The starting design is a 64-residue, three-helix minibinder against Maturase K from Rotaria magnacalcarata.

Target sequence: MNRILEFCLVRILPLLGHTPQQLLQVLLSPNFYPIGIQVRTGDTNIRGDNPKSWFKFVTGKKSLLPSFEYFFACARDIVDGNQTFLTNTKQVSIAFLISDTTRLRRAALLRWKLPSSCIQSFGNTCRNHEHGLPVIANSNPVLHVAYTSEQLLALRMAMFDIFLFSLCEQHVISAESGFGSIGVFAALKQRNIYSLSTLNKRSCRGRNQHISLVASSYQWSGIR

Starting design: MNLFERFLSLMIKYFELFSAGAKSPESKETLRKYQKEFEELRKEFKAHPTPEGLEQLLKDFEEL

The predicted pose of the binder on its target:
């Protein structure tokens, strides 16, 4: 049982994310309304984020998703606050997730992954999701700086994620991370930025958590 | 320069100027100019959502 389940999750879960082509199809299309969600889970969670651990932390009590649910709740509040606009433009809302851990990304995709059929139809054949906000994310593992032979790949993937994040219309970021701030600067949005921390888990109804790009850039802690 | 190279170049210029503090009126005007250039670049990315256009963007990314 454990070996079969582990094999399926190790072989299948790396494919839960989306290919670069699928991400571009969604984020460049006028039929989608993308909300960028950037979550920094922290060094303790990063240190435990390796191929052997991914299986243990995707579901159940060991999932990171409950601890960071408020980022996704904020994104749903943004969608709810824009219902009239989205109806008038006939756009499908989606969340583009970037995270410093593969565990969180996979847990979110397992729960809310945007179906391939919706992507292939550019939003025309999308079913309503129970929670109203499906998720897209890169399929590649999160690479950590510990391995020098992979630094160029890690930088390329980080730059691609920043580029994709900059294509989003709204942004929900971790207050203590500069990574999301770079993507927001590239998006040229000063008023549609929601900065969240464990100290400020408030709902995003009424857009109470707007921050300036200047303030968020001073919280920049580095490229990765 | 392909679209990704232009994006990266703008990100570097913006980051360098912003991390220097950007306190002068000239620096603030330059930041606003970069923000406008980012907006135009995003419009170029979104102008061609065809399978052929997406394939070309992926090739440009892979060459980065």
């Amino acid at each position: 049982m454990n070996r079969i389940l582990e094999f399926c999750l190790v072989r299948i879960l790396p494919l839960l994310g989306h290919t670069p082509q699928q991400l571009l199809q969604v984020l460049l299309s006028p039929n989608f309304y993308p909300i960028g969600i950037q979550v920094r889970t922290g060094d303790t969670n990063i240190r435990g984020d390796n191929p052997k651990s991914w299986f243990k932390f995707v579901t159940g009590k060991k999932s990171l998703l409950p601890s960071f649910e408020y980022f996704f709740a904020c994104a749903r509040d943004i969608v709810d606050g824009n219902q009239t606009f989205l109806t008038n433009t006939k756009q499908v809302s989606i969340a583009f997730l970037i995270s410093d851990t593969t565990r969180l990304r996979r847990a979110a995709l397992l729960r809310w992954k945007l179906p391939s059929s919706c992507i292939q139809s550019f939003g025309n054949t999308c079913r309503n999701h129970e929670h109203g906000l499906p998720v897209i994310a890169n399929s590649n593992p999160v690479l950590h700086v510990a391995y020098t032979s992979e630094q160029l790949l890690a930088l390329r993937m980080a730059m691609f994620d920043i580029f994709l994040f900059s294509l989003c219309e709204q942004h929900v970021i971790s207050a203590e991370s500069g990574f999301g701030s770079i993507g927001v600067f590239a998006a040229l949005k000063q008023r549609n930025i929601y900065s969240l921390s464990t100290l400020n888990k408030r709902s995003c109804r009424g857009r109470n958590q707007h921050i300036s790009l200047v303030a968020s850039s001073y919280q920049w802690s580095g490229i990765r | 320069m392909n679209l990704f190279e232009r994006f990266l170049s703008l990100m570097i210029k913006y980051f360098e100027l912003f991390s220097a503090g950007a306190k002068s009126p000239e620096s603030k005007e330059t930041l606003r100019k970069y923000q406008k250039e980012f907006e135009e670049l995003r419009k170029e990315f979104k102008a061609h959502p065809t399978p052929e256009g997406l394939e070309q963007l992926l090739k440009d990314f892979e060459e980065l």

All structures and binding effects here are model predictions, not experimental findings.

Helix 1 lays hydrophobic side chains across target Met159, Phe160, Phe163, Phe185 and Trp220. Helix 2 covers target Phe163, Leu167 and Leu188, and its Lys46 forms a salt bridge with target Glu169. Helix 3 rests on target Pro20, Gln21, Leu24 and Phe160. Each mutant is made from the baseline, the best design so far, and only improvements are carried forward.

## R42Y/L57W

Binder Arg42 hydrogen-bonds to the backbone of target Ala187, while binder Leu57 grazes target Leu24 and Leu28. With R42Y/L57W, the design is predicted to end up binding worse. No reliable pose emerges, so the cause could be a lost hydrogen bond, crowding by either new ring, or both.

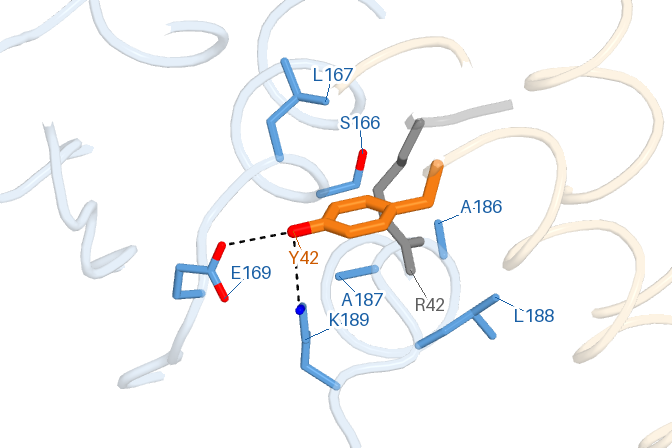
R42Y near target Glu169, Ala187 and Leu188, with the old side chain gray, the new one orange and target residues blue. Only one of the repeated predictions is pictured each time, with dashes for its possible hydrogen bonds; some don't hold up in repeat predictions, and the text doesn't count them.

## F15Y

Phe15, on binder helix 1, lies against target Trp220. When F15Y is introduced into the baseline, predicted binding is left essentially unchanged. The tyrosine only brushes target Ile182, Val184 and Arg224, suggesting that the original ring contact contributes little.

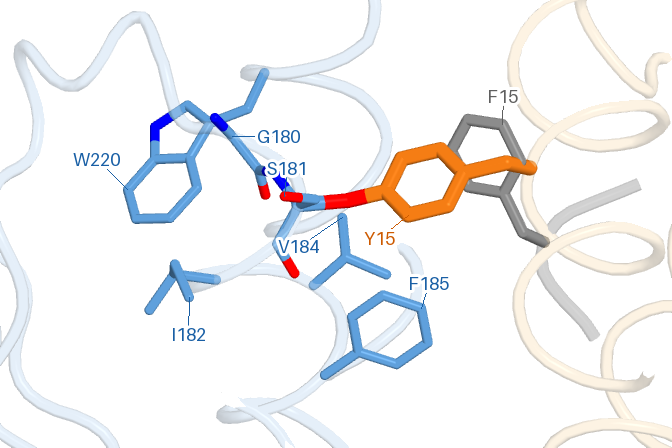
F15Y with target Ile182, Val184 and Trp220.

## Y14E

Binder Tyr14 leans on target Phe185. When Y14E enters the baseline, modelled binding holds steady. Glutamate meets target Phe185 and Leu188, so its methylene groups may supply what packing this position needs.

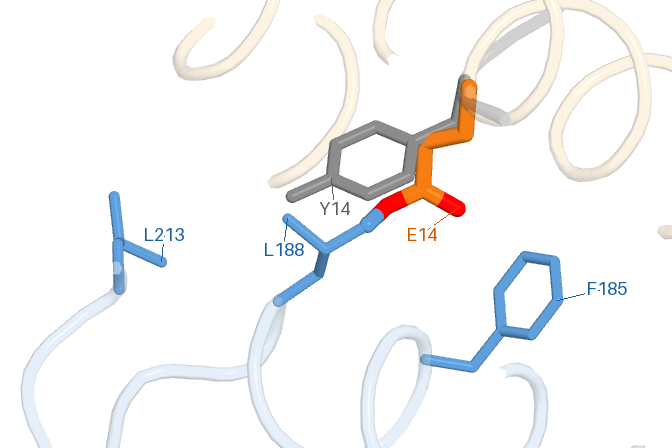
Y14E beside target Phe185 and Leu188.

## F45Y

Phe45, on binder helix 2, sits against target Phe163. Versus the baseline, the F45Y mutant is predicted to be an equally good binder. Tyrosine keeps that contact and adds target Leu167, and its hydroxyl appears to be tolerated without net benefit.

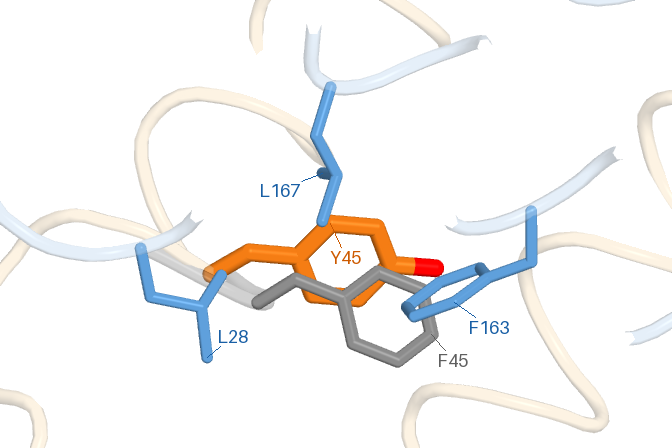
F45Y with target Leu28, Phe163 and Leu167.

## M11W/F38M

Binder Met11 touches target Met159, and binder Phe38 touches target Leu188. With M11W/F38M, computed affinity is maintained. Tryptophan settles on target Phe185 and methionine stays on target Leu188, plausibly exchanging one hydrophobic fit for another.

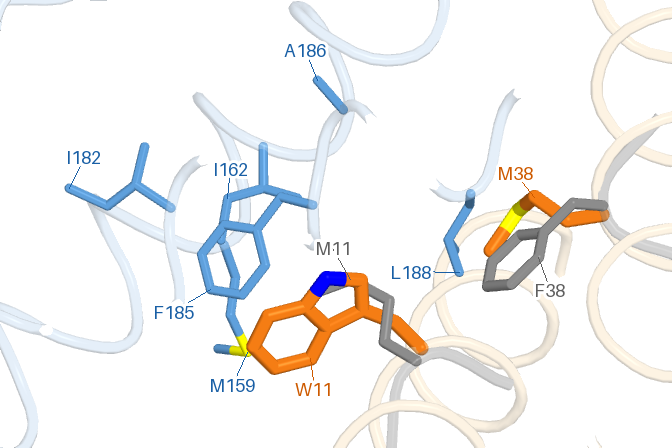
M11W/F38M among target Met159, Phe185 and Leu188.

## F45D/F61D

Binder Phe45 and Phe61 meet target Phe163 and Phe160, respectively. With F45D/F61D, the design ends up binding far worse in the prediction. The mutant cannot be placed with confidence. Two carboxylates probably suit this aromatic surface poorly, though their separate effects are unknown.

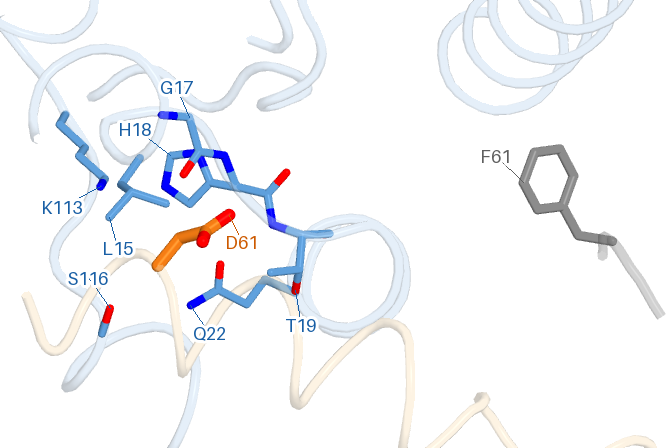
F61D, with the mutant laid onto the baseline's pose, shown with target Leu15, His18, Thr19 and Gln22.

## F45M

This change replaces the ring of binder Phe45, which contacts target Phe163, with a flexible chain. When F45M is introduced, predicted binding is about the same. Methionine still reaches target Phe163, implying that hydrophobic character matters more here than aromaticity.

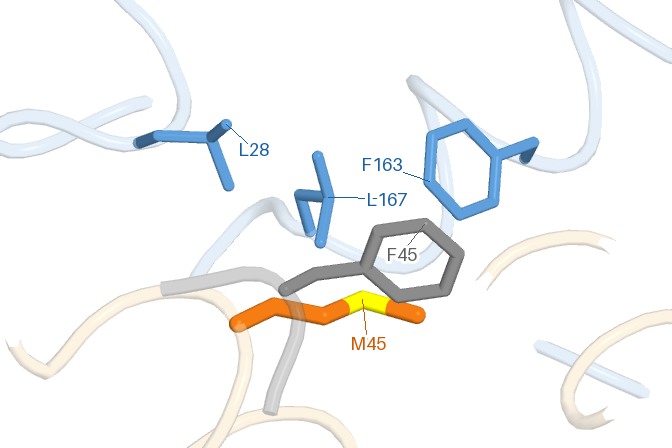
F45M next to target Phe163 and Leu167.

## F15L

Binder Phe15, against target Trp220, becomes a smaller aliphatic residue. When F15L goes into the baseline, computed binding stays level. Leucine contacts target Ile182 instead, again suggesting that the ring is dispensable.

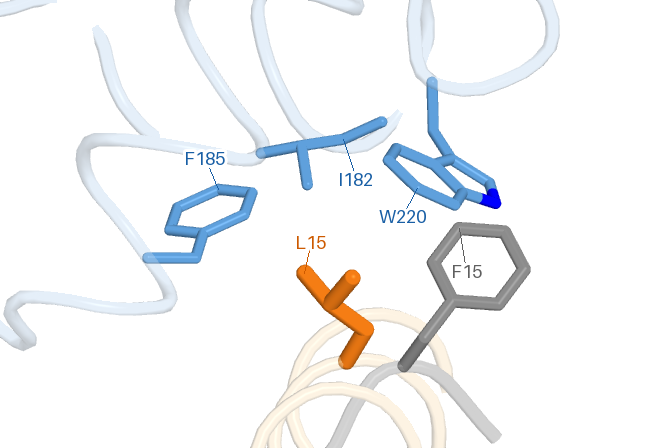
F15L with target Ile182, Phe185 and Trp220.

## F15M/K46I

Binder Phe15 touches target Trp220. Binder Lys46 lies along target Leu167, hydrogen-bonds to its backbone and pairs with target Glu169. Versus the baseline, F15M/K46I is predicted to be the weaker binder. Its pose is uncertain. Since position 15 tolerates other residues, the likelier cause is isoleucine's inability to make lysine's polar interactions, but K46I is not tested alone.

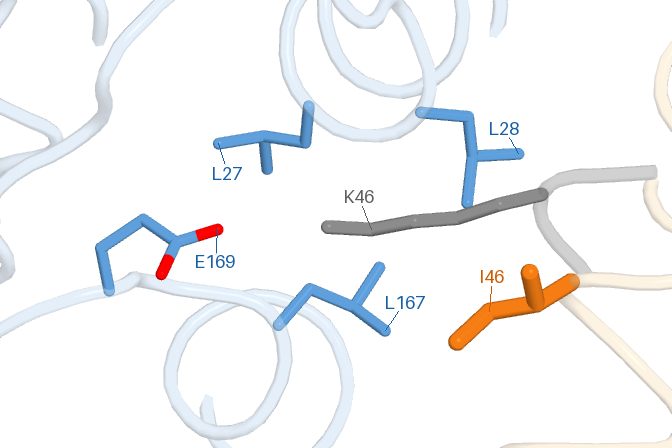
K46I near target Leu167 and Glu169.

## Q35T

Gln35, on binder helix 2, rests on target Leu188. With Q35T, expected affinity is maintained. Threonine keeps the contact, so a shorter side chain seems sufficient.

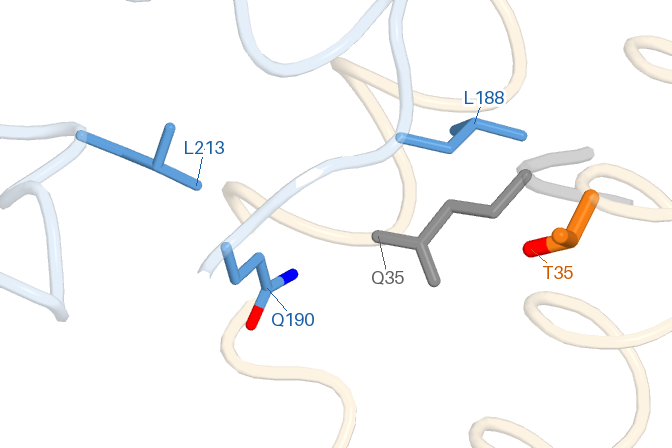
Q35T beside target Leu188 and Gln190.

## F4A/F61G

Binder Phe4 covers target Phe160 and Phe163, and binder Phe61 also meets target Phe160. As for F4A/F61G, the design is modelled as binding worse. No dependable pose is available. Removing both rings probably uncovers the aromatic patch, and glycine may also loosen helix 3.

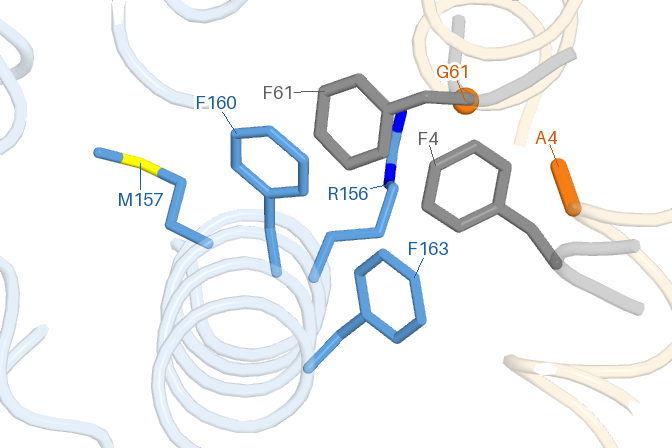
F4A/F61G with target Arg156, Phe160 and Phe163.

## L58D/F61W

On binder helix 3, Leu58 nestles against target Pro20, Gln21 and Leu24, while binder Phe61 contacts target Phe160. When L58D/F61W is introduced, predicted binding is weakened. The binding geometry is unresolved, leaving both a charge at a nonpolar contact and an oversized ring as possible causes.

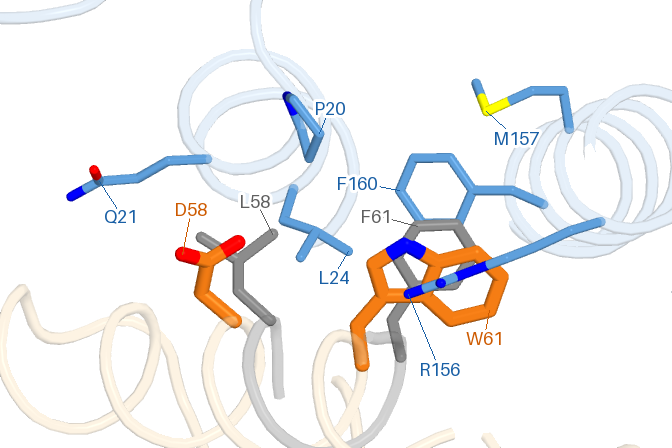
L58D/F61W near target Pro20, Leu24 and Phe160.

## M11W

Binder Met11, which touches target Met159, now changes alone. When M11W enters the baseline, modelled binding holds steady. Tryptophan spreads over target Met159, Ile162, Phe185 and Trp220, while binder Phe7 loses target Ala186. The wider contact brings no apparent advantage.

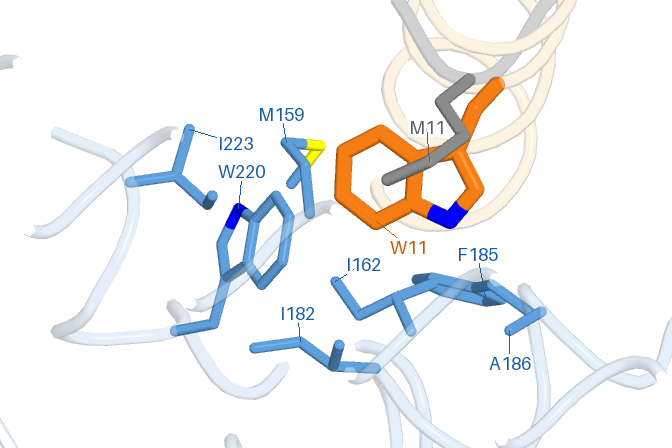
M11W among target Met159, Ile162, Phe185 and Trp220.

## P49Y

Pro49, on binder helix 2, scarcely reaches target Leu28. Versus the baseline, P49Y is predicted to be the stronger binder, and it becomes the new baseline. Tyrosine packs against target Leu28, Ser29, Pro30 and Phe122 and hydrogen-bonds to that serine. It probably helps by covering surface that proline cannot reach.

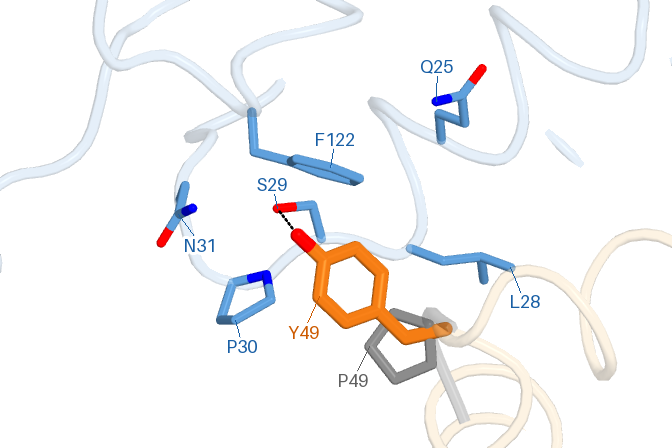
P49Y with target Leu28, Ser29, Pro30 and Phe122.

## F61V

In this baseline, binder Phe61 contacts target Arg156 and Phe160. With F61V, computed affinity worsens. Valine retains only target Phe160, suggesting that a small, branched hydrophobic residue cannot fill the ring's place.

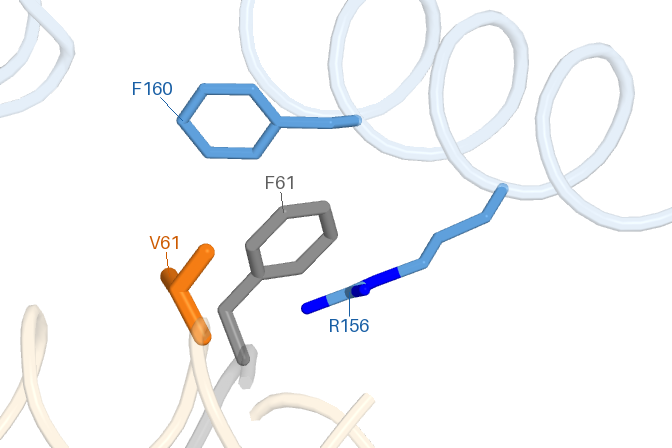
F61V beside target Arg156 and Phe160.

## L8F

Leu8, on binder helix 1, lies against target Met159. With L8F, the design is predicted to end up binding better, and the change joins P49Y in the baseline. Phenylalanine keeps the same partner and may fit the methionine more snugly. Elsewhere, binder Tyr49 gains target Gln25 and binder Arg42 no longer sits near the like-charged target Lys189, but other contacts are lost, so the cause is unclear.

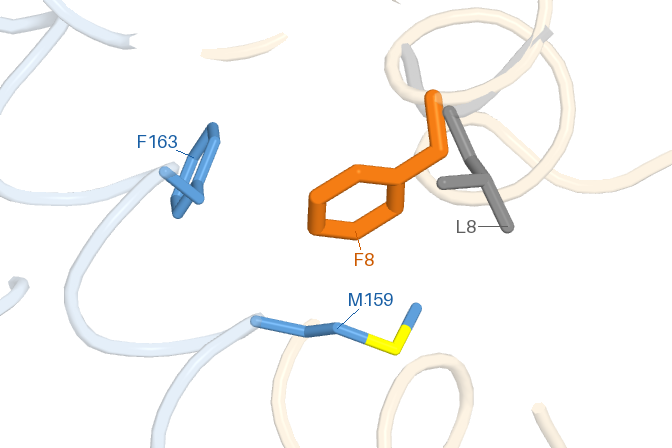
L8F with target Met159 and Phe163.

## L58K

Binder Leu58 still sits against target Pro20, Gln21 and Leu24. When L58K is introduced, predicted binding is weakened. Lysine merely skims target Gln21, and binder Tyr49 loses target Gln25. The site seems to need nonpolar packing, consistent with the L58D/F61W result.

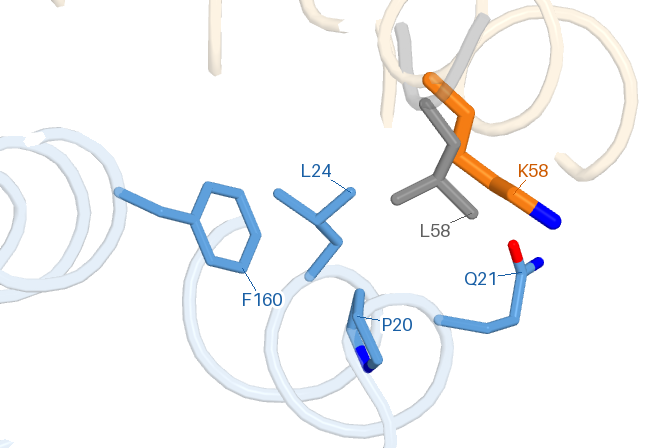
L58K near target Pro20, Gln21 and Leu24.

## F15S/L54I

Binder Phe15 now rests on target Phe185, and binder Leu54 on target Leu24 and Gln25. When F15S/L54I enters the baseline, modelled binding improves, and both changes are kept. Serine makes no lasting target contact, while isoleucine adds target Gln21. Binder Arg42 and Lys46 gain hydrogen bonds to the backbone of target Cys168 and Leu167, respectively, although binder Tyr49 loses target Gln25 and Ser29. The binder may be settling into a better fit, but neither change can be credited alone.

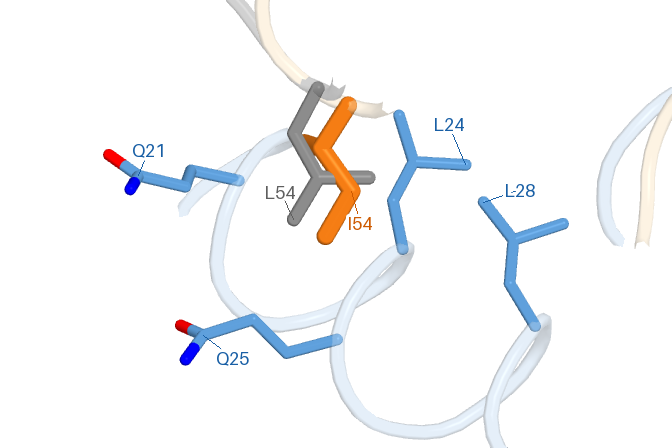
L54I with target Gln21, Leu24 and Gln25.

## The best design and what the target wants

The best design is L8F/F15S/P49Y/L54I, predicted to bind far better than the start, with a confidently modelled interface.

Final sequence: MNLFERFFSLMIKYSELFSAGAKSPESKETLRKYQKEFEELRKEFKAHYTPEGIEQLLKDFEEL

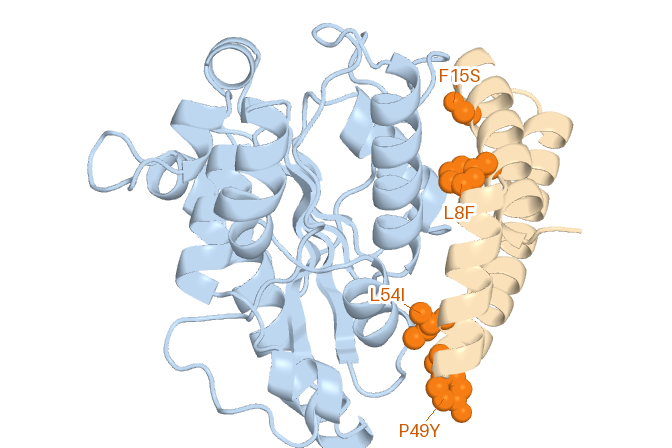
The whole final complex, with the target pale blue, the binder pale orange and side chains that differ from the start as orange spheres.

The predictions favor large hydrophobic side chains at binder positions 4, 7, 8, 45 and 61, covering target Met159, Phe160 and Phe163. Phenylalanine outperforms leucine at 8 and valine at 61, while 45 also accepts tyrosine or methionine. Along the target stretch from Pro20 to Leu28, they favor binder Tyr49 and Leu58, plus Ile54, which is tested only alongside Ser15.

Long, basic side chains appear to suit binder positions 42 and 46, where arginine and lysine hydrogen-bond to the target backbone around Leu167 and form salt bridges with target Glu169. Binder positions 11, 14, 15, 35 and 38 tolerate a range of side chains.

The predictions argue against lysine at 58 and against shrinking binder Phe61. Less directly, the paired changes warn against putting aspartate on the hydrophobic contacts or giving up the basic residues at 42 and 46.